Interviewer: The target is a rhodanese domain-containing protein from Fistulifera solaris.

Target sequence: MMTTRTIQEDAILATPEEIRTLLAKDNTVILDVRGPEEILETGYLKTKRPSEKRPHRWIQLACTRTEASLLELTMDSLFDTKDQPILIHCKSGKRASLAKRVLEKAGYTNVWNAGGWNDVEPFVVKE

Starting minibinder: MTLKELIEFIEKNYPDAEEQIKFLRKNADKIKEFNLKDGAELIMVIEIKAKSGRRLAAIIEGKDGKVKARYKIL

Predicted starting complex, target first:
Amino acid sequence: MMTTRTIQEDAILATPEEIRTLLAKDNTVILDVRGPEEILETGYLKTKRPSEKRPHRWIQLACTRTEASLLELTMDSLFDTKDQPILIHCKSGKRASLAKRVLEKAGYTNVWNAGGWNDVEPFVVKE
Amino acid sequence: MTLKELIEFIEKNYPDAEEQIKFLRKNADKIKEFNLKDGAELIMVIEIKAKSGRRLAAIIEGKDGKVKARYKIL
Repeated sequence: MMTTRTIQEDAILATPEEIRTLLAKDNTVILDVRGPEEILETGYLKTKRPSEKRPHRWIQLACTRTEASLLELTMDSLFDTKDQPILIHCKSGKRASLAKRVLEKAGYTNVWNAGGWNDVEPFVVKE
Repeated sequence: MTLKELIEFIEKNYPDAEEQIKFLRKNADKIKEFNLKDGAELIMVIEIKAKSGRRLAAIIEGKDGKVKARYKIL
């Protein structure tokens, strides 16, 4: 079984400092690749843009560790530019790894795997 | 279109996507409330996958205090 080891080796995560830097940019998009049921249960990564009080743009779009075809087929209509910062997370980080590779193969140049909810939760804005 | 109109469209045109229709019917109010949170631009992209193999992306966007829905045939 090559997939488990390959996915684990490919799960290079953004550091907390890198996440902070990305969230300091107004045009960063947060891509949550968990399923819609997970979102309704837990909520989302609410953040605060530096120049506005609104959160960063946020997209839920389910991927698995091995399937990201929904992303492949819809990404052209979801993002503004190929160099726009995209911060991806899921529950544990593994689904985000495939999503990052798919976007990179499609020419997106500024894509970051932030890991799972435990990795991004410190950045949630409370109120 | 509204989220309700999108759900009705899916029920009529993708009737064999039973799990996703059930999810949407059960959770329509919660999805609407979620997409209105925080004055944020929140987008949910939900795959509708019929047993026939036909696929649709249901795209539900909250922005400026309003919820809009659209779809993309996959």

All structures and binding outcomes here are computed, not measured.

The first round makes I43M and A57F in the binder. I43 pairs its backbone with target W58 and Q60 and rests on I59; A57 grazes target L70 and T74. Is binding tightened or loosened?

Designer: Loosened, going by the prediction, so the starting design remains the incumbent. M43 keeps those contacts and F57 meets target L70 and L73, but binder F34 loses target I39 and W58. Methionine may suit the pairing strand less well, though either substitution could be responsible.

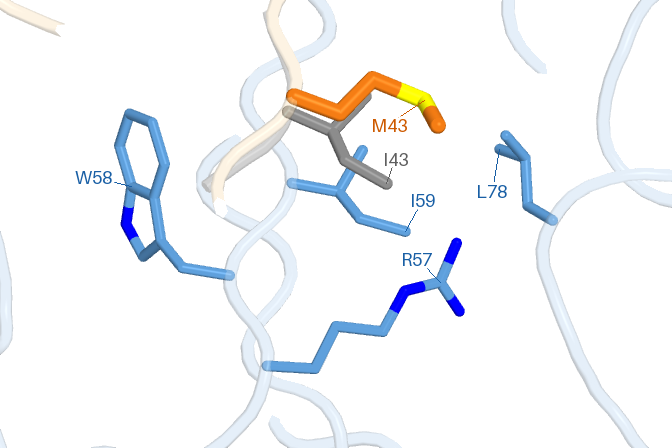
I43M near target R57, W58, I59 and L78, with the old side chain gray, the new one orange and target residues blue. Here and below, any dashes link polar atoms that lie close in one sampled model; the discussion ignores those that don't recur across predictions.

Interviewer: Next come K66E and K72L. K66 has no lasting contact; K72 hydrogen-bonds to the backbone of target L73. The effect?

Designer: Neutral, as modelled, and neither is kept. L72 only brushes target T74 and S77, suggesting that the lysine's hydrogen bond is dispensable.

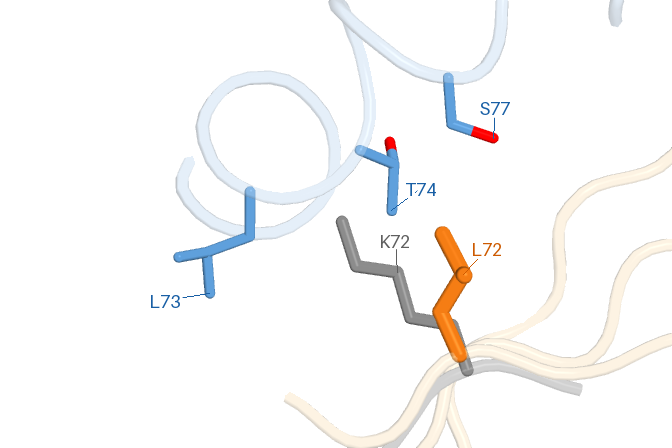
K72L beside target L73, T74 and S77.

Interviewer: In the binder's second helix, K30 grazes target L40 and N35 has no steady partner. What do K30R and N35S do to the interaction?

Designer: They are predicted to tighten it, giving a new incumbent. R30 lies against target L40 and hydrogen-bonds to its backbone. That plausibly anchors the helix, though S35, still without a partner, may contribute.

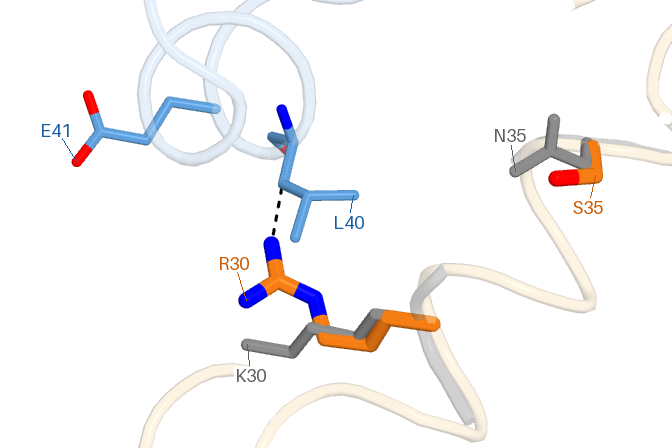
K30R and N35S with target L40 and E41.

Interviewer: N27 rests on target L40, and K72 still bonds to target L73. Do N27Q and K72I make the binder stick better?

Designer: Yes, predicted binding improves, and both carry forward. Q27 just skims target P36, while I72 settles against T74. Binder G39 and R70 gain hydrogen bonds to target R54 and S77, respectively. Together these may outweigh the contacts lost around target E37 and L40, including binder R30's hydrogen bond.

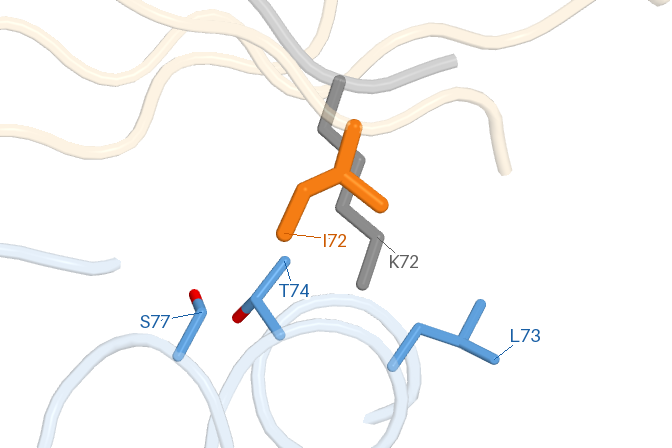
K72I beside target L73, T74 and S77.

Interviewer: Would I43L and E61K leave binding unaffected? I43 sits in the paired strand against target I59; E61 has no stable contact.

Designer: No, predicted binding drops sharply, and the incumbent stays. No reliable pose emerges, so contacts cannot explain it. Leucine lacks isoleucine's strand-favoring branch at the beta carbon, which might matter, as might the charge reversal.

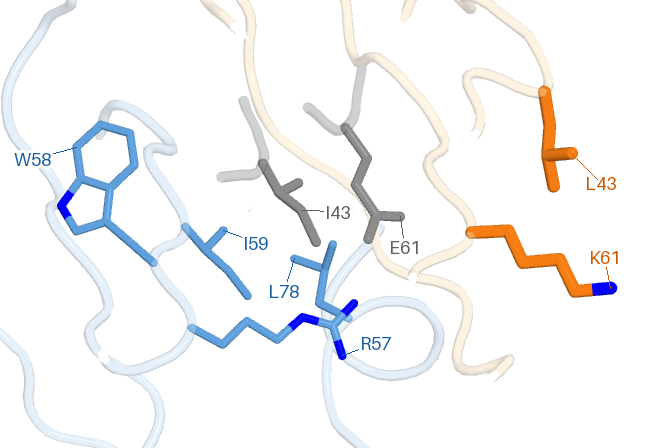
I43L and E61K laid onto the earlier design's pose, with target R57, W58, I59 and L78.

Interviewer: Now D38R and I43E. D38 hydrogen-bonds to target Y44 and forms a salt bridge with K46; I43 leans on target I59. Tighter or looser?

Designer: Much looser in the model, so both are dropped. R38 still touches target K46 but loses both polar bonds and probably meets charge repulsion. E43 keeps the pairing and adds a salt bridge to target R57, which does not rescue the design.

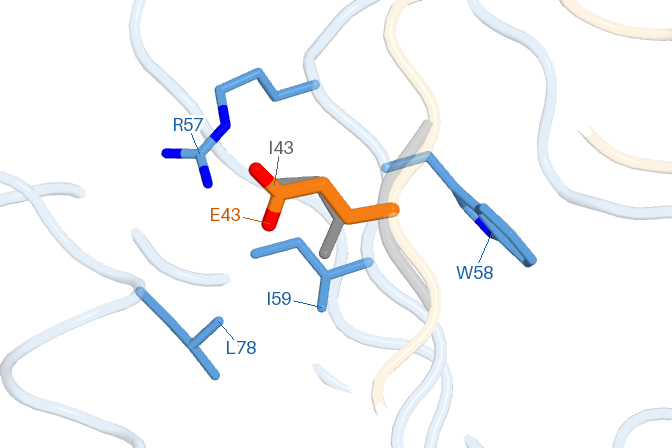
I43E near target R57, W58, I59 and L78.

Interviewer: A40 nestles against target P55, and R70 hydrogen-bonds to the backbone and side chain of target S77. What's the effect of A40K and R70M?

Designer: Strongly negative, by prediction; the incumbent stands. Neither new residue holds a contact, and target R54 loses its bonds to binder G39 and D64. Lysine may unsettle the loop, while methionine cannot replace arginine's hydrogen bonds.

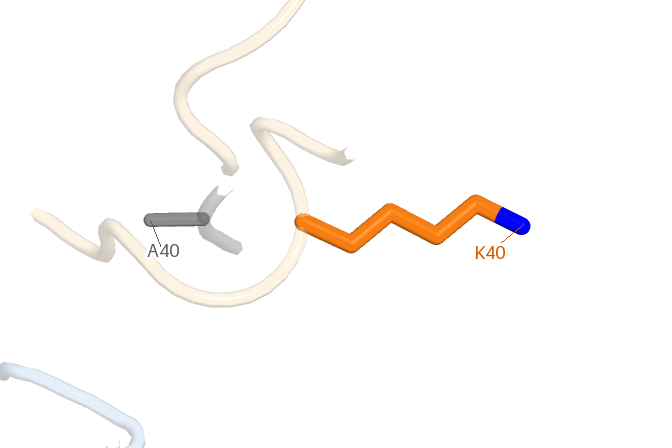
A40K, with the old binder laid onto the new pose and no target residue close enough to draw.

Interviewer: R30 lies on target L40, and I43 on target I59. Say what R30K and I43V do.

Designer: Nothing notable; the computed interaction holds, and the incumbent is retained. Both keep their contacts. Valine is beta-branched like isoleucine, which may be what this strand position needs.

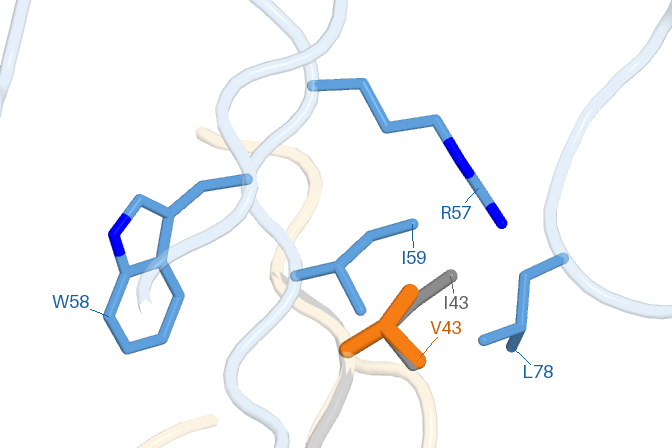
I43V near target R57, W58, I59 and L78.

Interviewer: F34 touches target Y44. E41 forms a salt bridge with target R57 and pairs with W58's backbone. Do F34L and E41D improve binding?

Designer: Yes, in the prediction, and this becomes the incumbent. L34 still meets target Y44. D41 keeps the backbone bond but gives up target R57, which now lies against binder I43. Smaller side chains may let the strand seat better, though neither is tested alone.

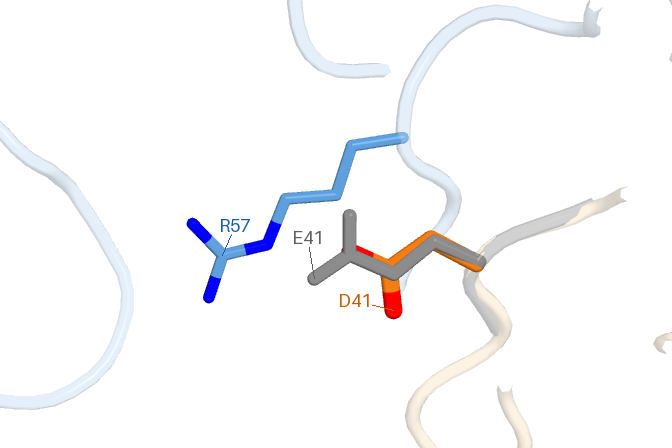
E41D beside target R57.

Interviewer: Q20 has no steady contact, and Q27 skims target P36. Is binding unaffected by Q20Y and Q27N?

Designer: No, it is expected to fall steeply, so neither stays. Neither new residue engages the target. Binder D41 gains a salt bridge to target R49, but contacts with target Y44, R54 and the S77 side chain are lost. That suggests a shifted pose, of unclear cause.

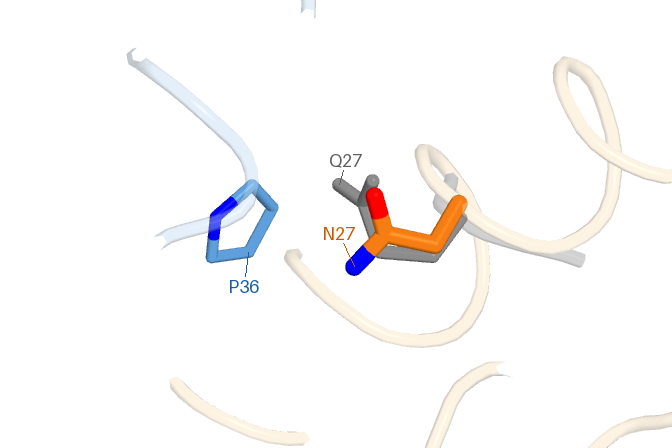
Q27N near target P36.

Interviewer: This round brings A40M and I43H. A40 touches target P55; I43 rests on target R57 and I59. Tightened or loosened?

Designer: Greatly loosened, as computed, leaving the incumbent in place. H43 keeps its contacts and M40 adds target Y44 and W58, but binder L42 loses target Y44 and binder M44 loses target P36. The bulkier residue 40 may crowd its neighbors, and histidine lacks beta-branching.

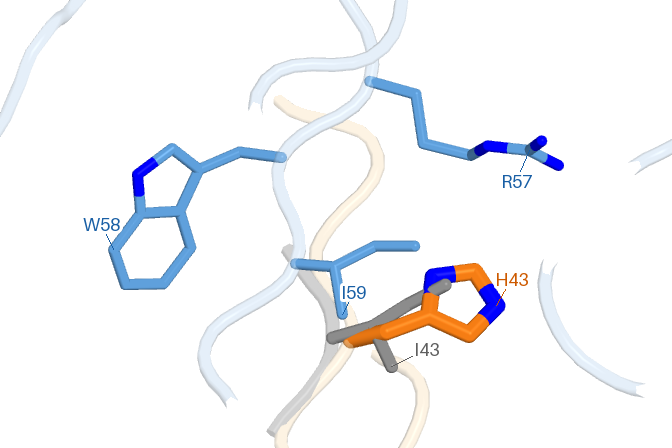
I43H beside target R57, W58 and I59.

Interviewer: F23 covers target P36, and G39's backbone bonds to target R54. What's the effect of F23Y and G39E?

Designer: Neutral, the prediction says, and neither is adopted. Y23 keeps target P36 and adds a hydrogen bond to E37, while binder E39 preserves the backbone bond. Binder M44 loses target P36 and Q60, possibly cancelling any gain.

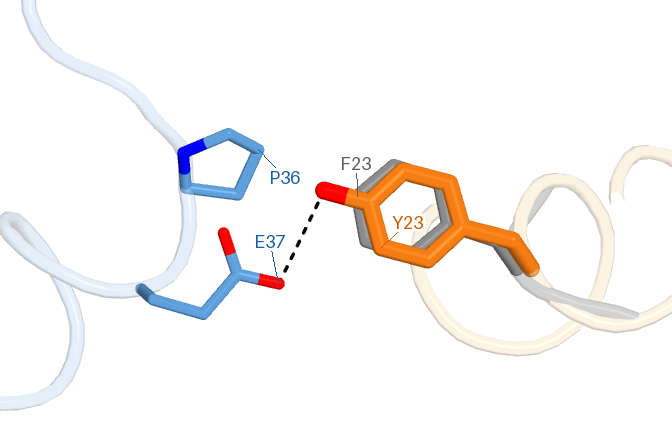
F23Y beside target P36 and E37.

Interviewer: D41 pairs with target W58's backbone, and L74 touches target L73. What do D41I and L74Q do?

Designer: Little; the modelled interaction holds, as does the incumbent. Both contacts survive, and I41 also reaches target R54 and R57. A backbone bond can tolerate different side chains, which may explain the latitude at binder position 41.

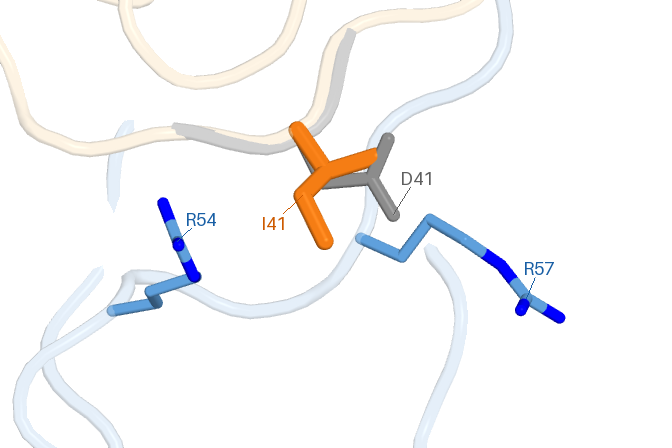
D41I near target R54 and R57.

Interviewer: L42 sits against target Y44 and W58, and R70 bonds to target S77. Do L42F and R70F give a better grip?

Designer: No, predicted binding worsens, and both are discarded. F42 keeps its aromatic partners, but binder L34 loses target Y44 and binder I43 loses target R57, perhaps through crowding. F70 touches target S77 without hydrogen bonds, another possible cost.

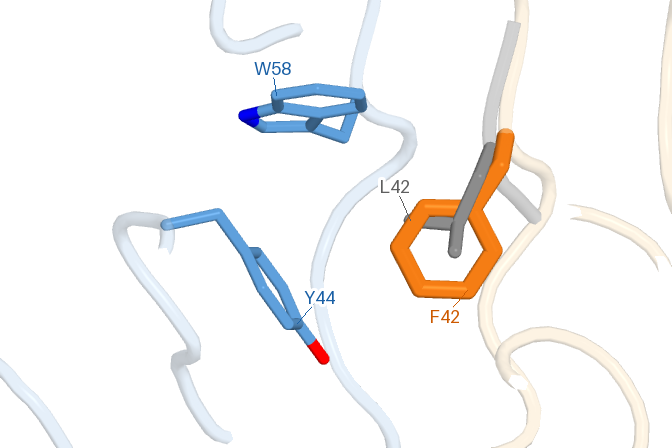
L42F beside target Y44 and W58.

Interviewer: Neither K22 nor K66 holds a target contact. Would K22E and K66E leave binding unaffected?

Designer: Yes, essentially, according to the model; the incumbent is unchanged. Neither glutamate engages the target, which is probably why the charge reversals are tolerated.

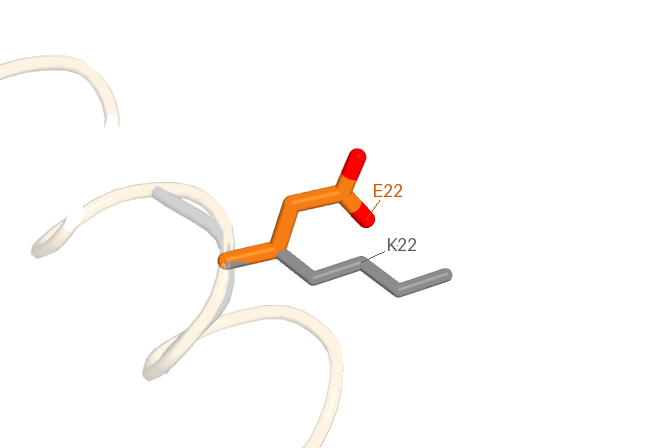
K22E, with no target residue near enough to draw.

Interviewer: M44 lies against target P36 and Q60, and R70 bonds to target S77. With M44Q and R70Y, is binding tighter or looser?

Designer: Seemingly neither, as predicted, so the incumbent remains. Q44 trades its packing for a hydrogen bond to target Q60. Y70 keeps the bonds to target S77, suggesting that hydrogen bonding matters more there than charge.

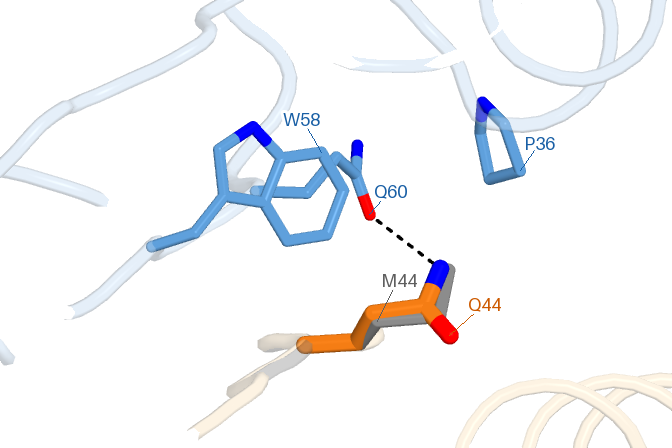
M44Q near target P36, W58 and Q60.

Interviewer: Which design comes out best?

Designer: The one carrying N27Q, K30R, F34L, N35S, E41D and K72I, with a confidently modelled interface and far better predicted binding than the start.

Final sequence: MTLKELIEFIEKNYPDAEEQIKFLRKQADRIKELSLKDGADLIMVIEIKAKSGRRLAAIIEGKDGKVKARYIIL

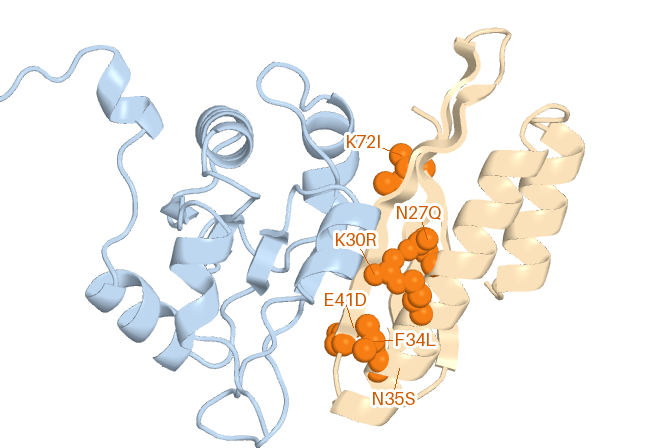
The final complex, with the target pale blue, the binder pale orange and side chains that differ from the start as orange spheres.

Interviewer: What does this target want from a binder?

Designer: The predictions favor a binder strand, residues 41 to 45, paired with the backbone of target W58 and Q60. Position 43 appears to need beta-branched isoleucine or valine: designs with methionine, leucine, glutamate or histidine all fare worse, though each carries a second substitution. Hydrophobic packing surrounds the strand, with binder L42 on target Y44 and W58, V45 on target L61, L70 and L78, and I72 on target T74.

At the edges, they favor a small binder residue 40 against target P55, an acidic 38 facing target K46, and a hydrogen-bonding arginine or tyrosine at 70 for target S77. They argue against positive charge at binder position 38 and extra bulk at 40 or 42, even when a larger side chain adds contacts.